Researcher: The target is the chemotaxis protein CheW from a Bdellovibrionales bacterium.

Target sequence: MGNKEKYICFKLGDELFASPLSKVVEIYQLQDLEPIKKGVSIFLGNFNAGALEIPLLDLAKIVGRKNKTTQHEESCIVIFDLSDGPWGALVENLEGIITFDSSDIQGYSEPDSPIYGKAMGVKNTYKLINPEKMVNKIDRLRWSSNKYQTAS

Starting binder sequence: MKKLKERLKRKIRRFYEFLKRSGYSHDHDDGRYFVPMVINGQVVYRFTDKEYTEEESLEQVDKL

Folding the sequences together gives this model.
Amino acid sequence: MGNKEKYICFKLGDELFASPLSKVVEIYQLQDLEPIKKGVSIFLGNFNAGALEIPLLDLAKIVGRKNKTTQHEESCIVIFDLSDGPWGALVENLEGIITFDSSDIQGYSEPDSPIYGKAMGVKNTYKLINPEKMVNKIDRLRWSSNKYQTAS
Amino acid sequence: MKKLKERLKRKIRRFYEFLKRSGYSHDHDDGRYFVPMVINGQVVYRFTDKEYTEEESLEQVDKL
């Protein structure tokens, strides 16, 4: 009774992460976009994806990495389908699309983090990120609606 | 335009290498194919209901 699911795998710094592919809408290459001005804390700003303006998150900061996120030629924006609409996450490299069986996954959580486990691949272990937990729903509404008028 | 087309084609070829390296197979049961699309002069990886071979994907660039 295998329960297999495909995951998009990526790097943040020198660490490997993965999220369910079913949550991905599409992926943009960073070098093809206009330069993104720095936002506030984990919010990098907004970018245009076709006709939509989509908020962009610094996923490395969200998972607690201390080093600056490096934006380089292979960096990508992964657009996740969240309950309140699409949100983008900056990743440094796409590493693969890997199928994990439920037996490959060990559940755990990290404090104040979207990480909910790890998946054991053939050569590597990947920390699992739940995209819905990248930002709480109140902050998502405020940022995507520009309701942080007092913070500007 | 010639430099843009070369860059777009290189990105499309890299995408198919990425899929091969991953061992990814498109799954017809879900009716979704993860493919490189040329949109507004950019290569965007998105899901479609139609499979494209590498050659068919490269042809998108020739139509620009």

Modeller: Every structure and binding outcome here is computed, and none is measured.

Researcher: What happens with tyrosine in place of the binder's Met37?

Modeller: Met37, on the second strand, has no lasting contact with the target. The replacement is computed to be unfavorable, and we keep the starting sequence as the working design. No reliable bound arrangement emerges, so contacts cannot explain the result.

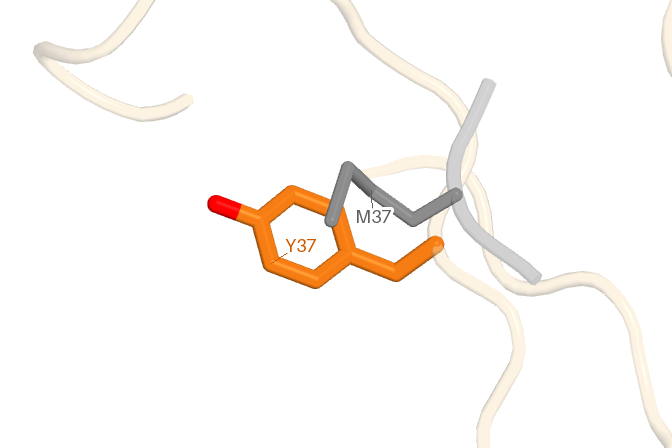
Tyrosine in place of Met37, with no target residue near enough to draw; close-ups show old side chains in gray, new ones in orange and target residues in blue. In every panel, a dashed line is a polar contact in that particular model; the text counts only contacts that most of the models share.

Researcher: And leucine in place of Phe34, on the same strand?

Modeller: Phe34 rests against the target's Ile27 and Ile97. Leucine is predicted to be tolerated, with no real gain, so phenylalanine stays. Leu34 only grazes Ile97. The binder's Phe47 gains contact with target Val25, while its Tyr45 leaves target Leu94. A fairly large hydrophobic side chain seems adequate here even without a ring.

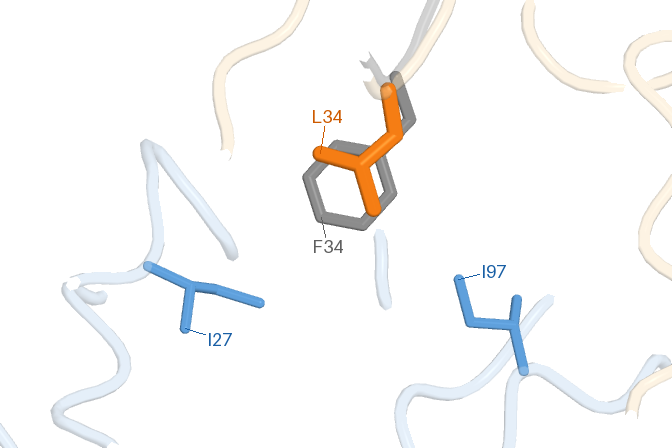
Leucine in place of Phe34, with target Ile27 and Ile97.

Researcher: What about tryptophan in place of Tyr24?

Modeller: This binder loop residue lies against the target's Lys6 and Ile97. The tryptophan design is a much poorer predicted binder and is dropped. Its placement on the target is uncertain; perhaps the double ring is too bulky for the site.

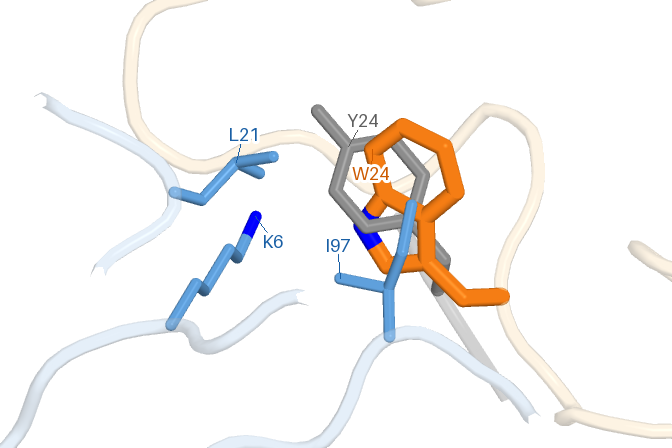
Tryptophan in place of Tyr24, with target Lys6, Leu21 and Ile97.

Researcher: How does valine in place of Asp27 fare?

Modeller: Asp27, on the binder's first strand, just brushes target Lys6. Valine is predicted to boost binding and enters the working design. It packs against Lys6, the binder's His28 gains a backbone hydrogen bond to that lysine, and its Tyr24 hydrogen-bonds to target Thr99. Binder Phe34 also reaches target Val24. Valine suits strands and can lie along a lysine's hydrocarbon stem, which may settle this edge of the interface.

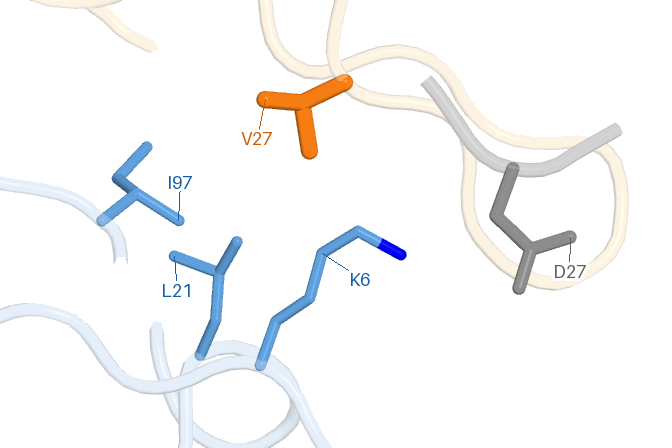
Valine in place of Asp27, with the old binder laid onto the new pose beside target Lys6, Leu21 and Ile97.

Researcher: Suppose we put lysine in place of Arg46.

Modeller: Arg46, on the binder's third strand, forms a salt bridge with target Glu26. Lysine is predicted to be severely damaging, so arginine remains. The model finds no dependable pose. Positive charge alone appears insufficient, possibly because arginine's longer reach and forked tip engage the carboxylate better.

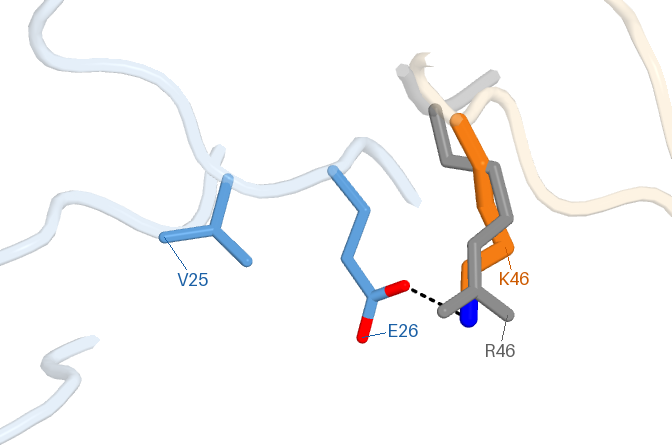
Lysine in place of Arg46, with target Val25 and Glu26.

Researcher: What does tyrosine in place of Phe18 do?

Modeller: From the binder's helix, Phe18 covers the target strand running through Leu94, Glu95, Gly96 and Ile97. Tyrosine is predicted to diminish binding and is set aside. It retains only Glu95 and Gly96. The binder also loses the Lys11 salt bridge to target Asp32, Ser22's packing with target Ile97 and Tyr24's hydrogen bond to target Thr99. The added hydroxyl probably fits this largely nonpolar spot badly and shifts the helix.

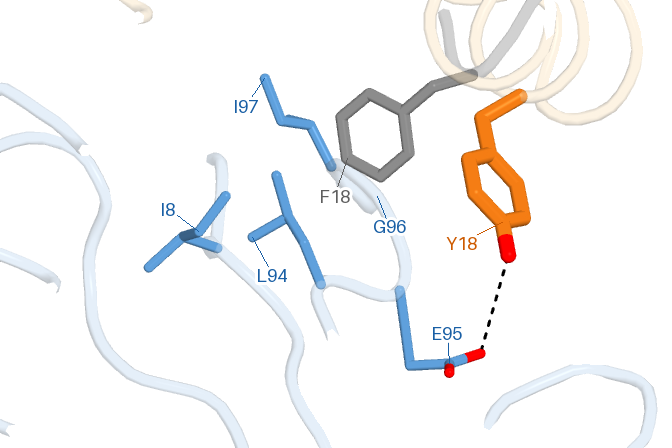
Tyrosine in place of Phe18, with target Ile8 and Leu94 through Ile97.

Researcher: And valine in place of Phe34?

Modeller: In the working design, the ring touches the target's Leu21, Val24, Ile27 and Ile97. Valine is computed to be highly unfavorable, and we retain phenylalanine. No convincing complex forms. Being shorter than the leucine tolerated earlier, valine probably cannot reach into this hydrophobic cluster.

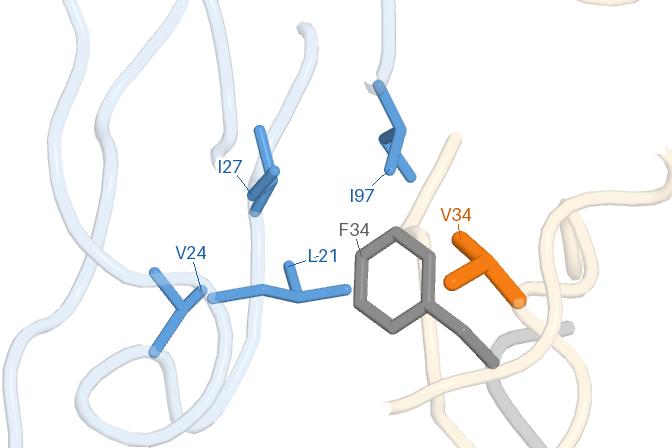
Valine in place of Phe34, with target Leu21, Val24, Ile27 and Ile97.

Researcher: What comes of glutamine in place of Lys11?

Modeller: Lys11, in the binder's helix, contacts target Gln29 and makes a salt bridge with target Asp32. Glutamine is predicted to be advantageous and joins the working design. It keeps the Gln29 contact and gives up the salt bridge, so the contacts offer no clear reason for the gain. An exposed ion pair may simply contribute little here.

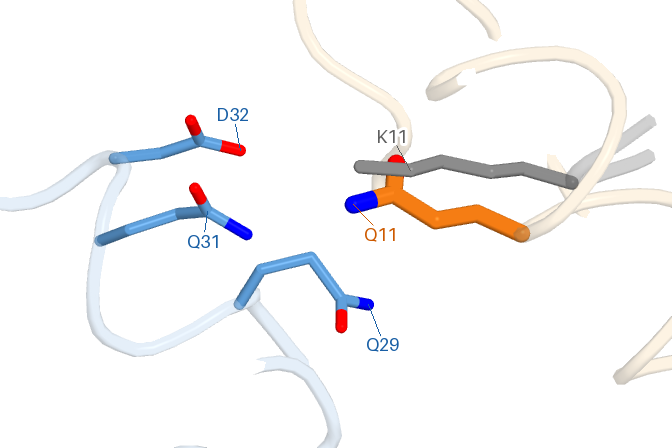
Glutamine in place of Lys11, with target Gln29, Gln31 and Asp32.

Researcher: How about alanine in place of Phe34?

Modeller: The ring now sits against the target's Val24, Ile27 and Ile97. Alanine is predicted to diminish binding sharply and is not kept. The binder has no trustworthy pose, consistent with a lone methyl group leaving the hydrophobic patch unfilled.

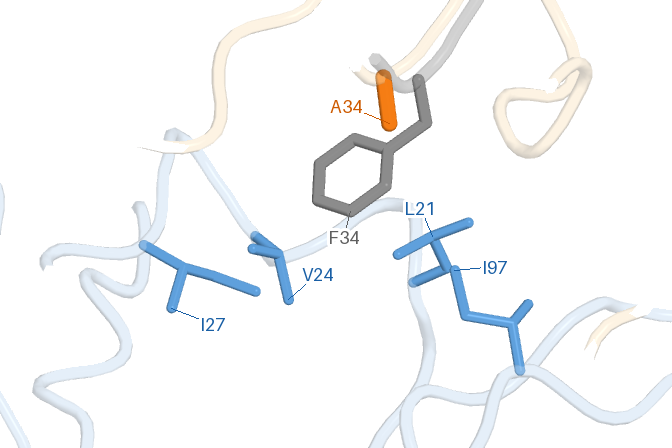
Alanine in place of Phe34, with target Leu21, Val24, Ile27 and Ile97.

Researcher: And leucine in place of Phe47?

Modeller: Phe47, on the binder's third strand, leans on target Leu21. This design is a far poorer predicted binder, so Phe47 stays. The complex is too uncertain to read, but the ring's size or flat face may be needed to reach Leu21 or support the binder's fold.

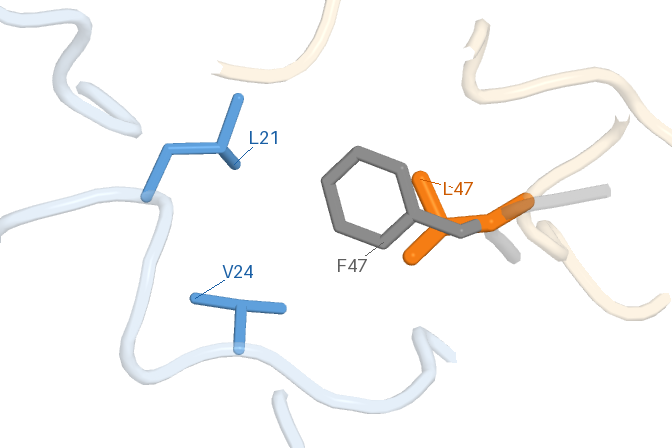
Leucine in place of Phe47, with target Leu21 and Val24.

Researcher: What about lysine in place of Arg21?

Modeller: This residue of the binder's helix only skims the target's Leu94 and Glu95. The replacement is computed to be unfavorable, leaving the working design unchanged. Lysine makes no persistent target contact. Arginine's extra reach may help, though such faint contacts are thin evidence.

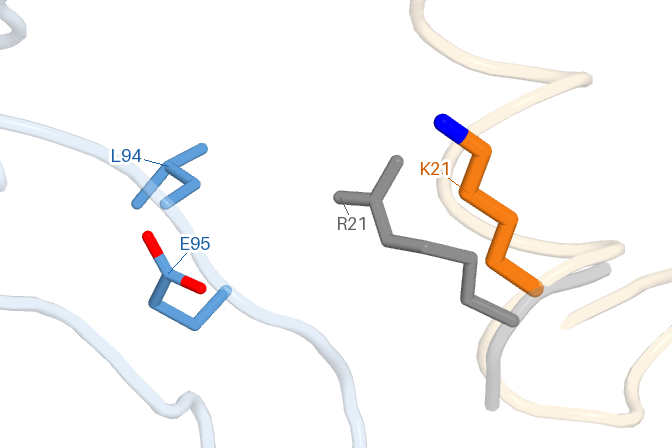
Lysine in place of Arg21, with target Leu94 and Glu95.

Researcher: What happens with glutamate in place of Arg46?

Modeller: Arginine is still paired with target Glu26. Glutamate is predicted to be very damaging and is discarded. No credible pose results, and setting one negative charge opposite another plausibly turns attraction into repulsion.

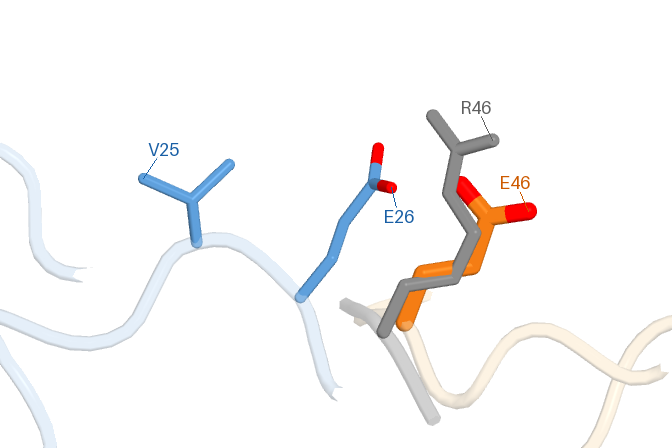
Glutamate in place of Arg46, with target Val25 and Glu26.

Researcher: Take alanine in place of Gln11, glutamine in place of Arg14 and valine in place of Tyr45 together.

Modeller: On the helix, Gln11 touches target Gln29 and Arg14 touches target Glu74. Tyr45, on the third strand, pairs its backbone with target Ile27 and packs against that residue and target Leu94. The combination is a poorer predicted binder and is not adopted.

Ala11 still meets Gln29, Gln14 is only marginally near the target, and Val45 keeps Ile27 but loses Leu94. The binder's Arg21 and Val27 gain hydrogen bonds, while its Tyr24 loses the target's Lys6, Ile97 and Thr99. Removing a positive charge near Glu74 might hurt, but no single replacement can be blamed.

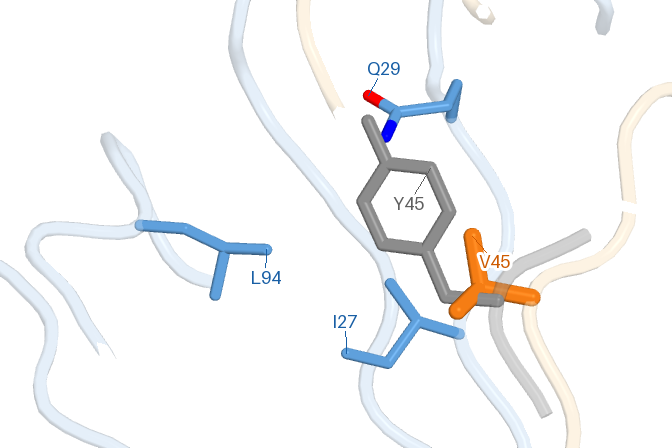
Valine in place of Tyr45, with target Ile27, Gln29 and Leu94.

Researcher: And phenylalanine in place of Arg46?

Modeller: Arg46 both packs against target Glu26 and balances its charge. Phenylalanine is computed to be strongly unfavorable, so we keep arginine. Its binding mode is unresolved. Together with lysine and glutamate, this suggests that the site needs arginine's particular combination of shape and charge.

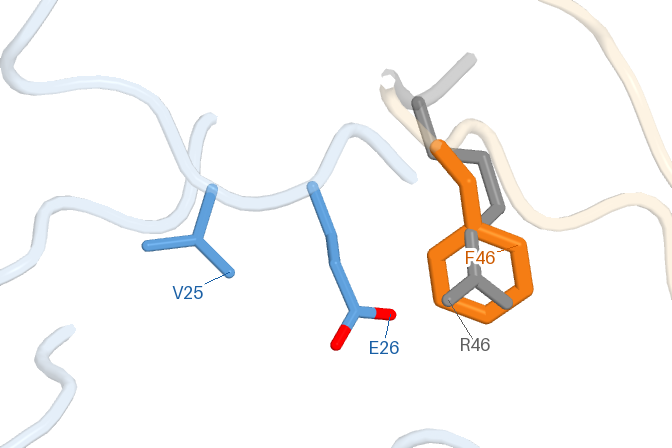
Phenylalanine in place of Arg46, with target Val25 and Glu26.

Researcher: How does leucine in place of Tyr45 fare?

Modeller: Tyr45 has its backbone hydrogen bond to target Ile27, with side-chain contacts to Ile27 and Leu94. Leucine gives a better predicted binder, which becomes the working design. It keeps both Ile27 interactions and releases Leu94. The binder's Phe15 now meets target Ile27 and Gln29, and its Gln11 gains a backbone hydrogen bond with Gln29, although its Tyr24 loses target Lys6, Ile97 and Thr99. A smaller side chain may let the helix settle closer.

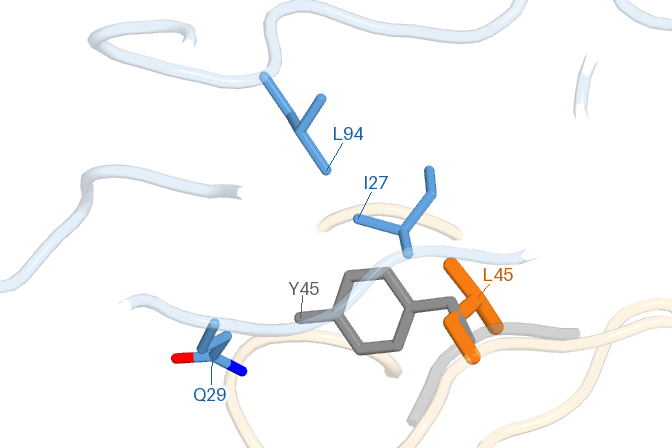
Leucine in place of Tyr45, with target Ile27, Gln29 and Leu94.

Researcher: Take methionine in place of Phe18, isoleucine in place of Asp29 and valine in place of Leu45 together.

Modeller: Phe18 touches the target's Ile8 and Leu94 through Ile97, Asp29 on the first strand has no regular partner, and Leu45 pairs with target Ile27. The set is predicted to boost binding, and all three pass into the working design.

Met18 covers Leu94 through Ile97, Ile29 reaches target Leu21, and Val45 holds on to Ile27. The binder's Arg14, Leu19 and Tyr24 pick up target Glu74, Ile97 and Lys6 respectively, while the contacts just gained by Gln11 and Phe15 disappear. Wider hydrophobic coverage is a plausible reason, though the credit cannot be divided.

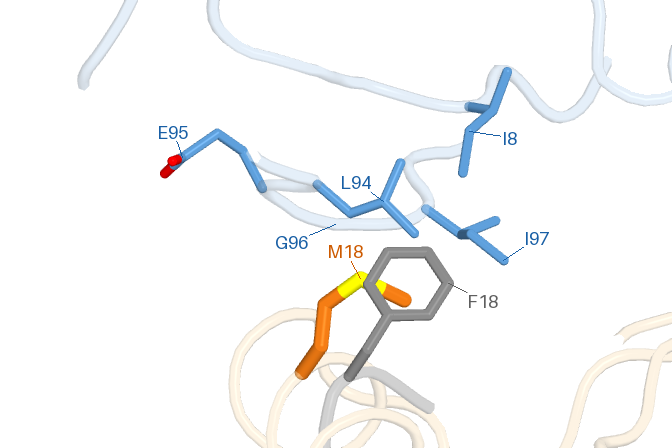
Methionine in place of Phe18, with target Ile8 and Leu94 through Ile97.

Researcher: What about isoleucine in place of Leu19, glutamate in place of Tyr24 and aspartate in place of Asn40?

Modeller: Leu19, in the helix, touches target Ile97. Tyr24 lies against target Lys6 and Ile97 and hydrogen-bonds to target Thr99, while Asn40, in a loop, has no stable target contact. Together the replacements are predicted to be neutral, so the working design stands.

Ile19 keeps Ile97, Asp40 remains unengaged, and Glu24 trades the tyrosine's contacts for a salt bridge with Lys6. The binder's Val27 and His28 lose their hold on that lysine, so gains and losses may cancel.

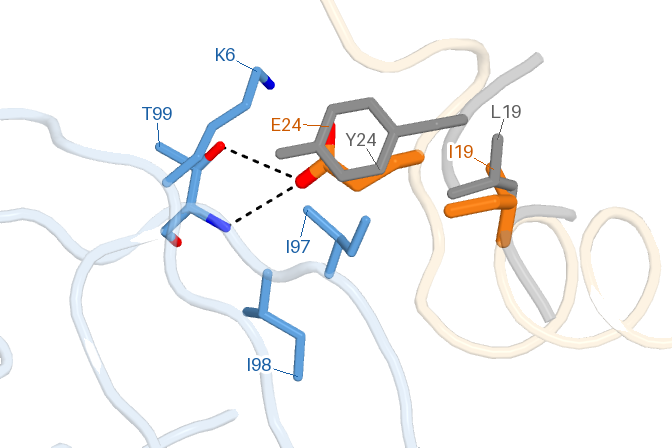
Glutamate in place of Tyr24 and isoleucine in place of Leu19, with target Lys6, Ile97, Ile98 and Thr99.

Researcher: Which design comes out best overall?

Modeller: The one carrying Gln11, Met18, Val27, Ile29 and Val45. It is a far better predicted binder than the start, with a confidently modelled interface.

Final binder sequence: MKKLKERLKRQIRRFYEMLKRSGYSHVHIDGRYFVPMVINGQVVVRFTDKEYTEEESLEQVDKL

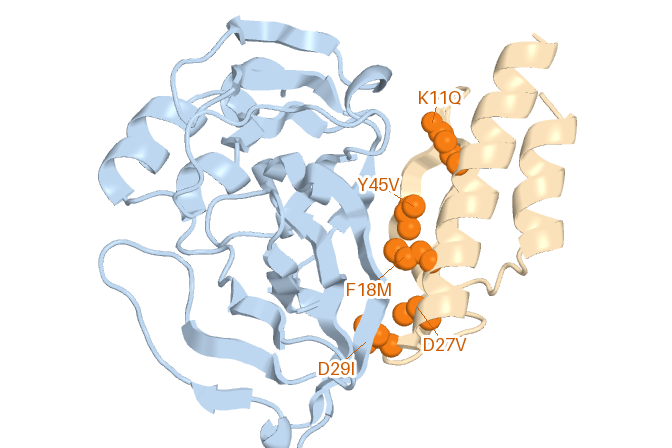
The final complex, with the target pale blue, the binder pale orange and side chains that differ from the start as orange spheres.

Researcher: What does this target want from a binder?

Modeller: The predictions favor strand pairing flanked by hydrophobic packing. Binder position 45 bonds through its backbone to target Ile27 and accepts leucine or, in combination, valine. Beside it, arginine at 46 meets target Glu26, and phenylalanine at 47 meets target Leu21. Position 34 needs a large nonpolar side chain for the target's Leu21, Val24, Ile27 and Ile97.

On the binder's helix, they favor nonpolar methionine or phenylalanine at 18, over target Leu94 through Ile97, with glutamine at 11 and arginine at 21. Valine at 27 suits target Lys6, and isoleucine at 29 may add packing with target Leu21.

They argue against lysine, glutamate or phenylalanine at 46, valine or alanine at 34, leucine at 47, tryptophan at 24 and tyrosine at 18 or 37. Salt bridges need judging individually: the one to target Glu26 appears essential to predicted binding, while the one from binder position 11 to target Asp32 is dispensable.